The starting design was a 67-residue helical minibinder that lay against a thioredoxin from Agaricomycetidae, mainly through its third helix.

Target sequence: MVEKIESMEQFQKLINGDVPVVIDCYADWCGPCRTIAPIFAKLSDEFTQVKFYKLNIDEQQDISNKLQIRSIPAFFIFRKGNKIEELVGANPSALRVRIHRSLAGCPS

Starting binder sequence: GPNEFDFDAFADILREKIGFSDKKVDRILKKVKKNSKIRFIMRILKNNIESSDSPAYRPALEKLADD

In silico complex, binder last:
């Protein structure tokens, strides 16, 4: 349920879609990133209307620079090419609130 | 760029928070000064260390020093 961003081309297609996409920006050396990862995976099972992706900042430095990442974990929610939410830090309740909020503009 | 990376502040973190020797600090700084990709990641790592105290950063820094 959590897929990996493997290229700038994939990233661009994802962020321009009609469905909100939430991106977990992490690195293997980041302890708090590892702590929140299972919570992010659980949220992907709960919010099936949202796409859940992860981005390794060591592997995708061009995307990471485009996102202006300064600290990790960082979470970004995009829809129709727009960044609609951002969260820095491993805060599960704040993350859930932002994911839920991203659906407010998505009538089914 | 050199304007965006505070090498002295990073060196202080390596010595005082991580506890590296002066020799190991110098080896890390040499690599960070030479390689902008390493510098980009170390800027983020420095910000993370400053915001939380975590031993998870030490293995990554040890590898950088030893390569």
């Amino acid at each position: 349920m959590v897929e990996k961003i493997e290229s700038m081309e994939q990233f661009q297609k994802l962020i321009n879609g009609d469905v909100p996409v939430v991106i977990d920006c992490y690195a293997d050396w980041c302890g708090p990133c590892r702590t929140i990862a299972p919570i992010f995976a659980k949220l992907s099972d709960e919010f099936t209307q949202v796409k859940f992706y992860k981005l390794n900042i060591d592997e995708q430095q061009d995307i990471s620079n485009k996102l202006q990442i300064r600290s990790i974990p960082a979470f970004f929610i995009f829809r129709k090419g727009n960044k609609i939410e951002e969260l820095v830090g491993a805060n599960p309740s704040a993350l859930r609130v932002r994911i839920h909020r991203s659906l407010a503009g998505c009538p089914s | 760029g050199p304007n965006e990376f505070d090498f002295d502040a990073f060196a202080d973190i390596l010595r005082e928070k991580i506890g590296f020797s002066d020799k190991k600090v110098d080896r890390i700084l040499k690599k960070v000064k030479k390689n902008s990709k390493i510098r980009f990641i170390m800027r983020i790592l420095k910000n993370n260390i400053e915001s939380s105290d975590s031993p998870a950063y030490r293995p990554a820094l040890e590898k950088l020093a030893d390569d």

On binder helix 3, Lys37 and Phe40 met the target helix around Gln61, while Ile44, Asn47 and Asn48 followed the target loop from Arg70 to Ile72. The target's Trp29 was surrounded by binder Ile41, Leu45 and Asn48, along with Tyr57 and Ala60 from helix 4.

All structures and outcomes here were computed, and none was tested experimentally. Each variant was built from, and compared with, the best design so far, called the parent.

## Variant 1: Ile41Ser

Due to Ile41Ser, the predicted interaction was reinforced. Isoleucine had rested against target Trp29, Ile57, Asp58 and Gln61, whereas serine hydrogen-bonded to Trp29 and Asp58. A small hydroxyl probably suited this partly polar spot better than a branched hydrocarbon. A few neighbouring contacts were lost, including binder Asn48's hydrogen bond to target Ser71. Ser41 was carried forward.

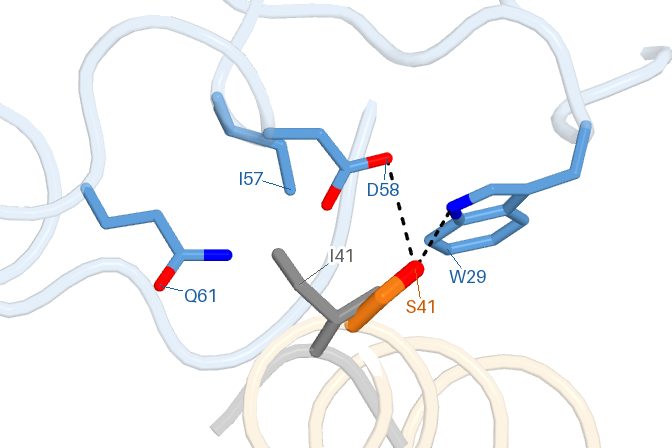
Ile41Ser beside target Trp29, Ile57, Asp58 and Gln61, with the old side chain gray, the new one orange and target residues blue. Throughout, dashed lines are the polar contacts of just the one model drawn; some don't hold up in repeat predictions, and the text doesn't count them.

## Variant 2: Phe40Glu, Tyr57Arg

The Phe40Glu and Tyr57Arg variant was predicted to bind far less strongly, and it could not be placed reliably. In the parent, Phe40 lay against target Gln61 and Ser64, and Tyr57 against target Trp29. Trading both rings for charges plausibly removed important packing.

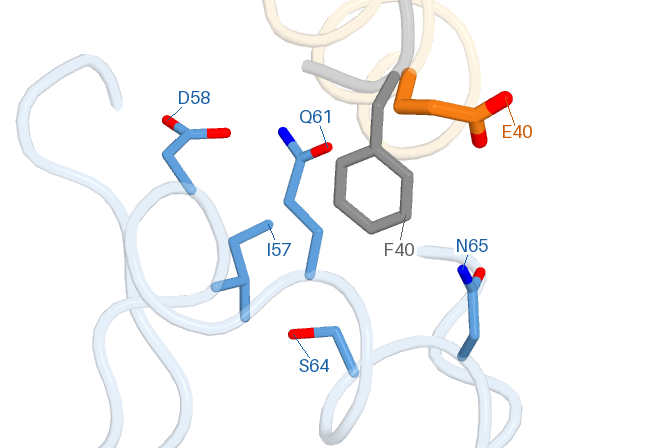
Phe40Glu, overlaid on the parent's pose, near target Gln61, Ser64 and Asn65.

## Variant 3: Lys34Ala, Asn35Asp, Leu45Met

When Lys34Ala, Asn35Asp and Leu45Met were introduced, modelled binding improved. Only position 45 touched the target steadily, and flexible methionine may have fitted target Trp29 better than leucine had, although its effect was not isolated. Binder Phe40 and Ile44 also regained contact with target Asn65 and Arg70, respectively. All three substitutions were kept.

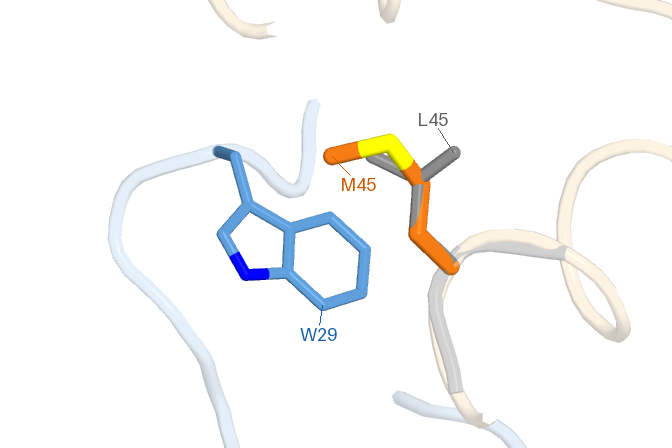
Leu45Met next to target Trp29.

## Variant 4: Lys30Ala, Pro59Ala, Ala60Pro

With Lys30Ala, Pro59Ala and Ala60Pro, the binder ended up binding better in the prediction. Positions 30 and 59 had no lasting target contact, and Pro60 met target Trp29 as alanine had. Proline often stacks well on aromatic rings, but the unchanged contacts left the gain unexplained. This became the parent.

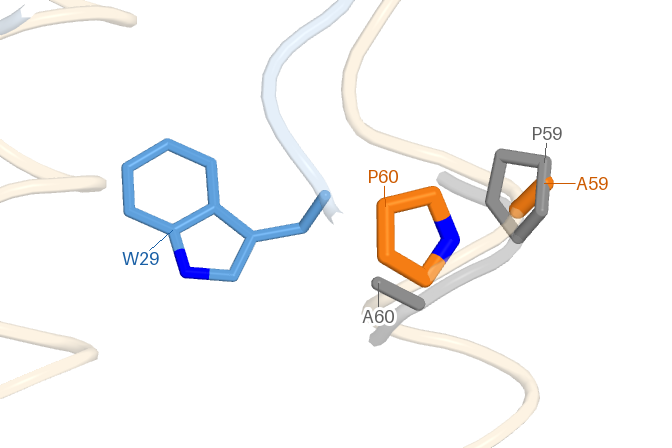
Ala60Pro and Pro59Ala with target Trp29.

## Variant 5: Lys17Arg, Met45Ile, Leu64Val

Against the parent, the Lys17Arg, Met45Ile and Leu64Val variant lost heavily on predicted affinity. Ile45 still touched target Trp29, but binder Ser41 lost its hydrogen bond to that ring. Branching near the backbone may have disturbed the fit, or the other substitutions, both outside the interface, may have affected the binder's fold.

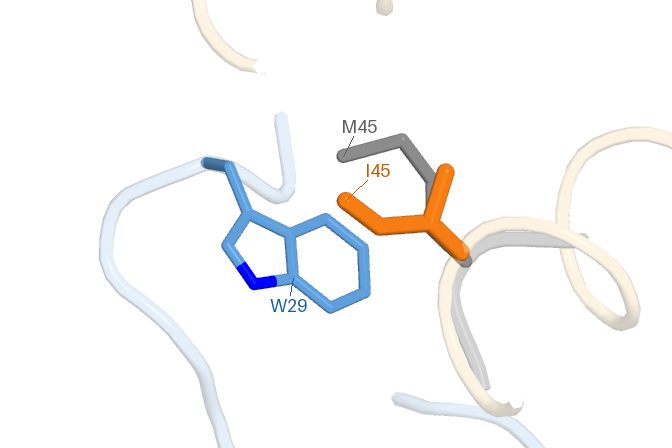
Met45Ile next to target Trp29.

## Variant 6: Ser54Ala, Ala56Leu

Ser54Ala and Ala56Leu together strengthened the computed interaction. Neither position had made steady contact before, but Leu56 now reached target Pro32, between the active-site cysteines. That added hydrophobic contact was the likeliest explanation, though Ala54 could have contributed indirectly. Both were carried forward.

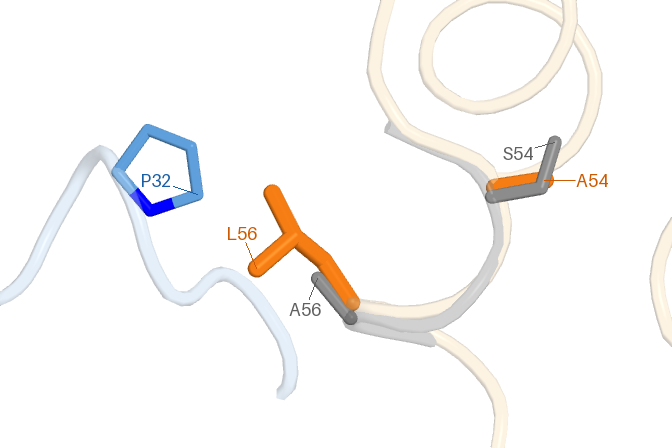
Ala56Leu and Ser54Ala with target Pro32.

## Variant 7: Phe40Met, Met45Leu

The Phe40Met and Met45Leu variant was expected to bind less strongly. Met40 kept target Gln61 but gave up Ser64 and Asn65, suggesting that a flat ring covered this helix better. Leu45 still touched target Trp29, and its share of the loss was unclear. The parent was retained.

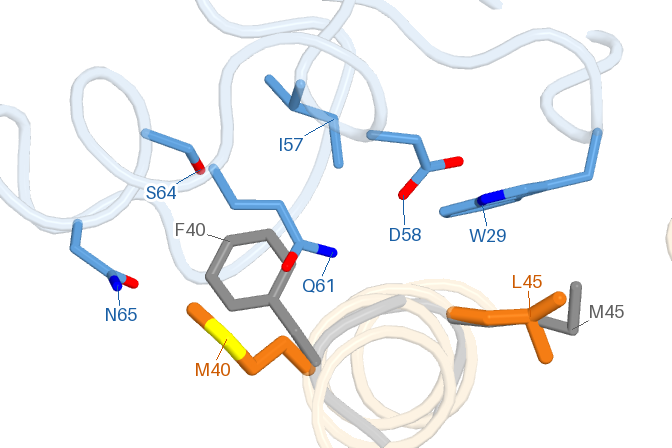
Phe40Met and Met45Leu with target Trp29, Gln61, Ser64 and Asn65.

## Variant 8: Ile44Met, Asn48Gln, Tyr57Trp

Once Ile44Met, Asn48Gln and Tyr57Trp went in, predicted binding weakened sharply, and no dependable binding mode emerged. All three parent residues had touched target Trp29, with Ile44 and Asn48 also fitting against target Ser71 and Ile72. Longer or bulkier side chains may have crowded this central region.

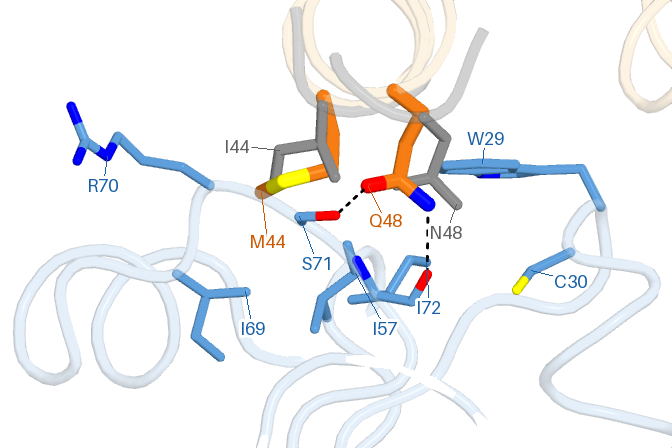
Ile44Met and Asn48Gln near target Trp29, Arg70, Ser71 and Ile72.

## Variant 9: Ser41Trp

As for Ser41Trp, the binder ended up with much worse modelled binding. Tryptophan lay against target Trp29 and Asp58 without serine's hydrogen bonds, and a regained bond from binder Asn48 to target Ser71 did not compensate. Like the starting isoleucine, it suggested that bulk was a poor substitute for a small polar group here.

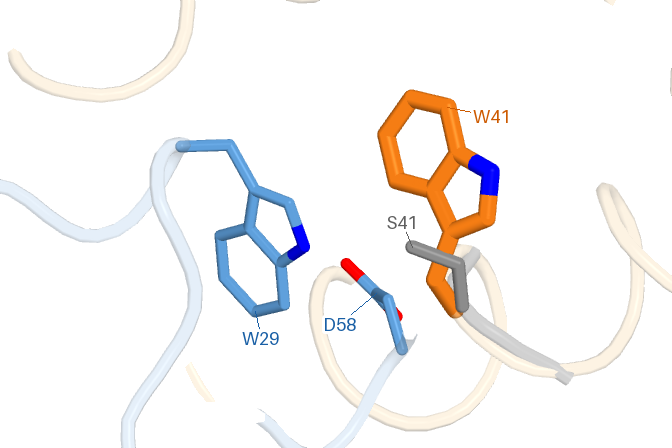
Ser41Trp beside target Trp29 and Asp58.

## Variant 10: Lys37Gln, Phe40Ser, Tyr57Asp

The Lys37Gln, Phe40Ser and Tyr57Asp variant fell far behind the parent on computed affinity. Gln37 preserved the contacts with target Gln61, but Ser40 only grazed that residue. Asp57 stayed on target Trp29 and formed a salt bridge with target Arg34, apparently too little to offset the missing rings. Binder Ser41 also lost its bond to Trp29, and binder Ala54 replaced Leu56 against target Pro32.

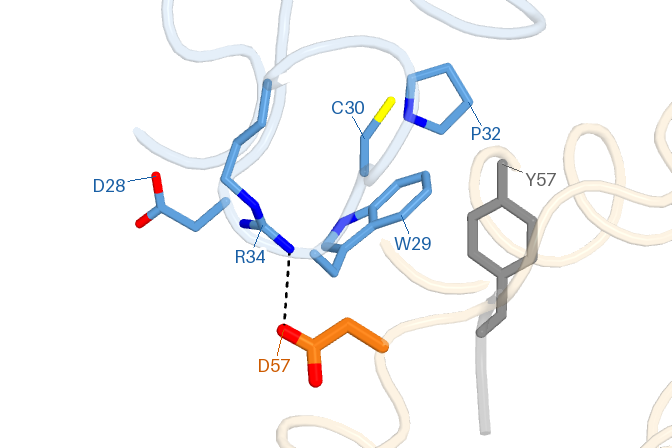
Tyr57Asp near target Trp29, Pro32 and Arg34.

## Variant 11: Phe40Ile, Asn47Ile, Leu56Gly

Due to Phe40Ile, Asn47Ile and Leu56Gly, the predicted interaction was severely undermined, leaving the binder's placement uncertain. Isoleucine's side chain could not reproduce Asn47's hydrogen bond to the target Arg70 backbone, and glycine had no side chain to offer target Pro32. Either change, or losing the Phe40 ring, could have been responsible.

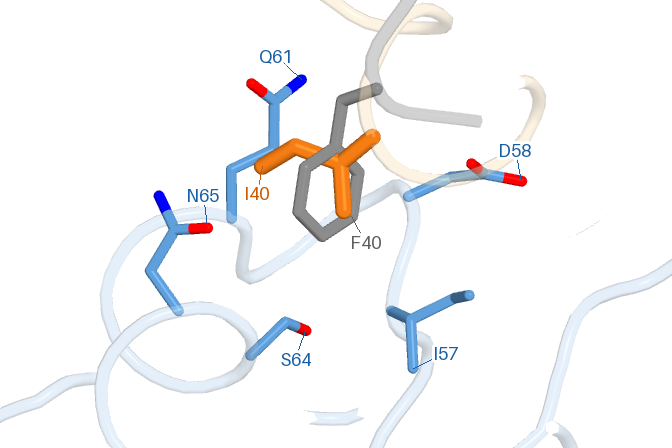
Phe40Ile near target Gln61, Ser64 and Asn65.

## Variant 12: Pro60Tyr

The Pro60Tyr variant was predicted to bind much less strongly. Tyrosine still met target Trp29, but binder Leu56 came off target Pro32. The large ring may have nudged helix 4 out of a position that compact proline allowed.

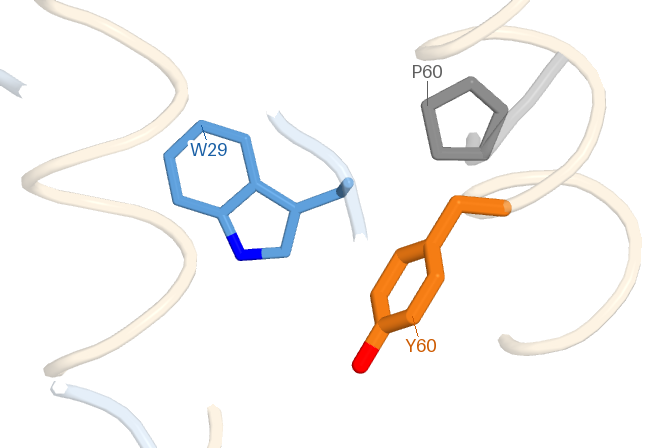
Pro60Tyr next to target Trp29.

## Variant 13: Phe40Arg, Met45Lys, Tyr57Gln

When Phe40Arg, Met45Lys and Tyr57Gln were introduced, computed binding dropped steeply, with no trustworthy arrangement of the complex. The parent's side chains had covered target Trp29 and the helix around target Gln61. Their charged or polar replacements were presumably costlier to bury.

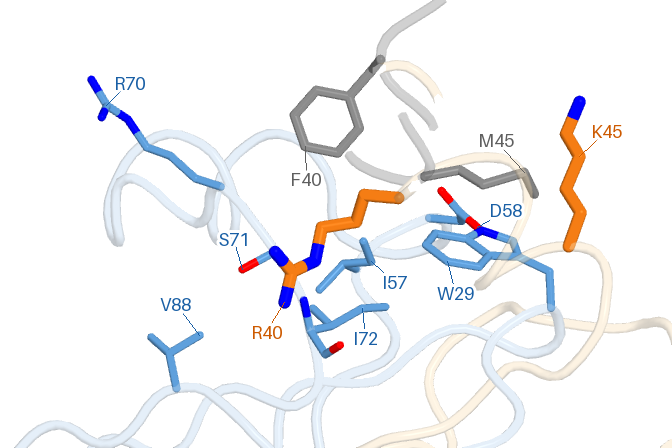
Phe40Arg and Met45Lys, overlaid on the parent's pose, with target Trp29, Ile57, Asp58 and Arg70.

## Variant 14: Tyr57Val

With Tyr57Val, the binder ended up binding far worse in the model. Valine scarcely reached target Trp29, and binder Leu56 lost target Pro32. This lone substitution showed that Tyr57 mattered in itself, probably because its ring both reached the tryptophan and helped seat helix 4.

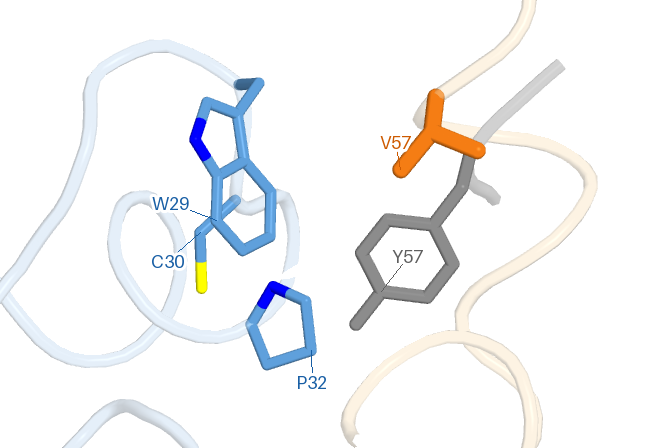
Tyr57Val near target Trp29, Cys30 and Pro32.

## Variant 15: Phe40Gly, Tyr57Met, Pro60Phe

Against the parent, the Phe40Gly, Tyr57Met and Pro60Phe variant lost badly on predicted affinity. Gly40 and Met57 made only glancing contact, while Phe60 lay against target Trp29 and Asp58. The binder shifted, and target Trp29 lost its bond to binder Ser41 and its contact with Ile44. Binder Lys37 gained a salt bridge to target Asp62, but binder Arg43 approached the like-charged target Arg70.

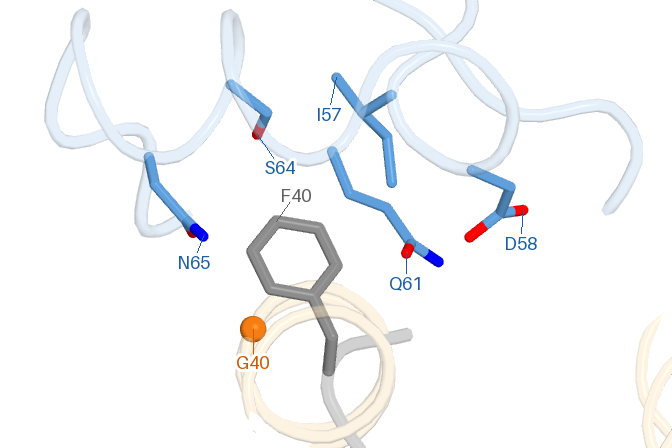
Phe40Gly near target Gln61, Ser64 and Asn65.

## Variant 16: Asn48Asp

Asn48Asp greatly weakened the modelled interaction. Asparagine had touched target Trp29, Ser71 and Ile72 and hydrogen-bonded to the Ile72 backbone. Aspartate kept only Ser71, now with a hydrogen bond, and binder Asn47 stopped packing against target Arg70. Despite its similar shape, a carboxylate lacks the amide's donor and is harder to bury, which may explain the loss.

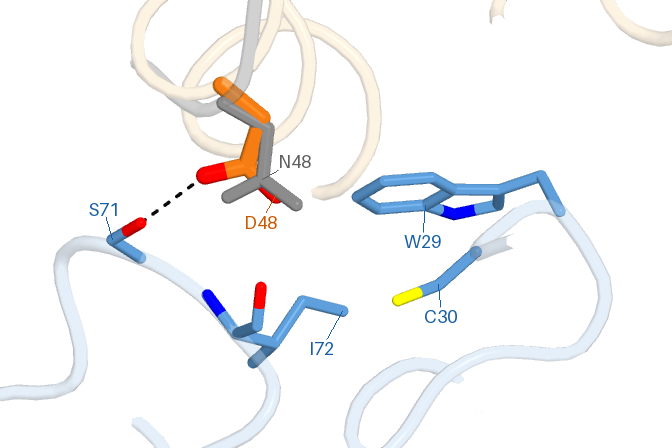
Asn48Asp beside target Trp29, Ser71 and Ile72.

## Variant 17: Phe40Tyr, Ile44Leu, Asn48His

The Phe40Tyr, Ile44Leu and Asn48His variant was expected to bind far less strongly. Tyr40 added a hydrogen bond to target Ser64 and His48 preserved asparagine's contacts, but Leu44 lost target Ser71 and Ile72. Binder Asn47 and Leu56 also lost their packing against target Arg70 and Pro32. The contacts pointed toward a poorer fit at position 44, without clearing the other substitutions.

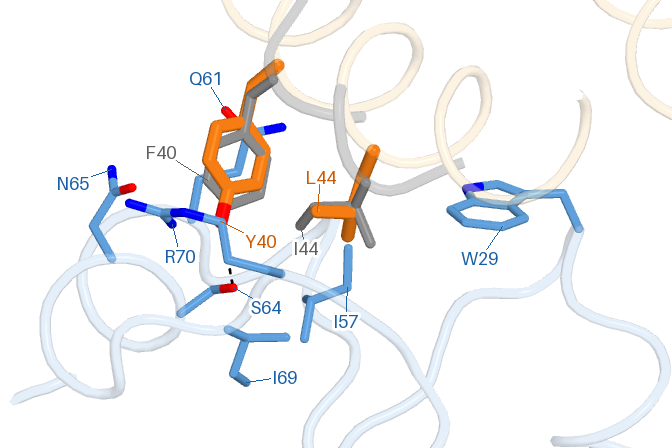
Ile44Leu and Phe40Tyr with target Trp29, Ile57, Ser64 and Arg70.

## Variant 18: Asn48Leu

When Asn48Leu was introduced, predicted binding weakened greatly. Leucine touched the same target residues but could not hydrogen-bond to the Ile72 backbone, and binder Asn47 again lost its packing against target Arg70. Filling the space was apparently not enough.

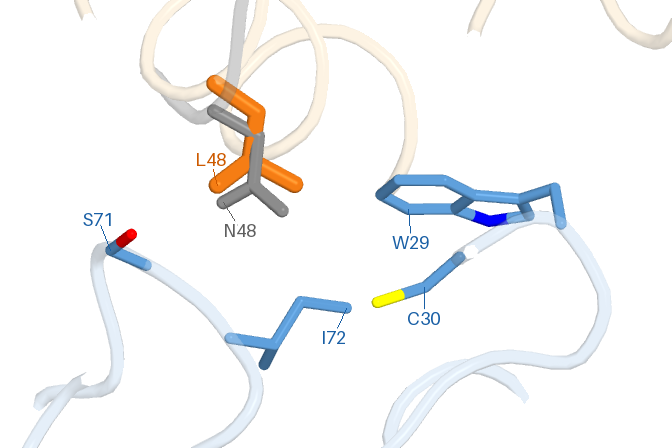
Asn48Leu beside target Trp29, Ser71 and Ile72.

## Variant 19: Phe40Trp, Asn48Phe, Leu56Ala

As for Phe40Trp, Asn48Phe and Leu56Ala, computed binding ended up far worse, and the binder found no convincing position. Phenylalanine could not supply the hydrogen bond to target Ile72, alanine was probably too short for target Pro32, and tryptophan may have been oversized. These effects could not be separated.

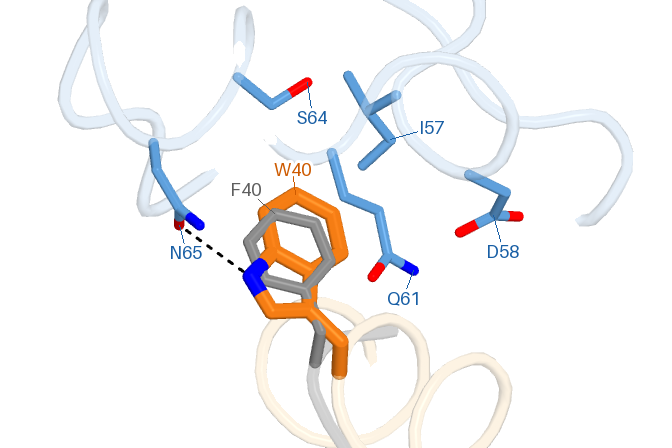
Phe40Trp near target Gln61, Ser64 and Asn65.

## The resulting design

The best design was variant 6, with a confidently modelled interface and far better predicted binding than the start. It carried Lys30Ala, Lys34Ala, Asn35Asp, Ile41Ser, Leu45Met, Ser54Ala, Ala56Leu, Pro59Ala and Ala60Pro.

Final binder sequence: GPNEFDFDAFADILREKIGFSDKKVDRILAKVKADSKIRFSMRIMKNNIESSDAPLYRAPLEKLADD

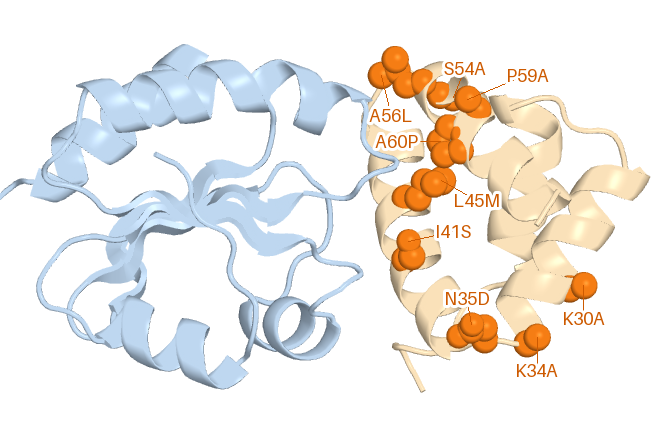
The final complex, with the target pale blue, the binder pale orange and side chains that differ from the start as orange spheres.

## What this target wants

The predictions favored a binder that enclosed target Trp29 with both packing and hydrogen bonds. Single substitutions gave the firmest evidence, supporting a small hydroxyl at binder position 41 for target Trp29 and Asp58, a neutral amide at 48 for the target Ile72 backbone, tyrosine at 57 and a compact residue at 60.

Grouped substitutions gave more tentative support to binder Phe40 across the target helix, Ile44 against the target loop, Met45 on Trp29 and Leu56 reaching target Pro32. Binder Lys37 and Asn47 added hydrogen bonds to target Gln61 and Arg70, though neither was varied alone.

The predictions disfavored bulk at binder positions 41 and 60, a carboxylate or hydrocarbon at 48, and a short side chain at 57. Every variant that replaced Phe40 or Tyr57 fared worse, even those that gained a salt bridge or hydrogen bond.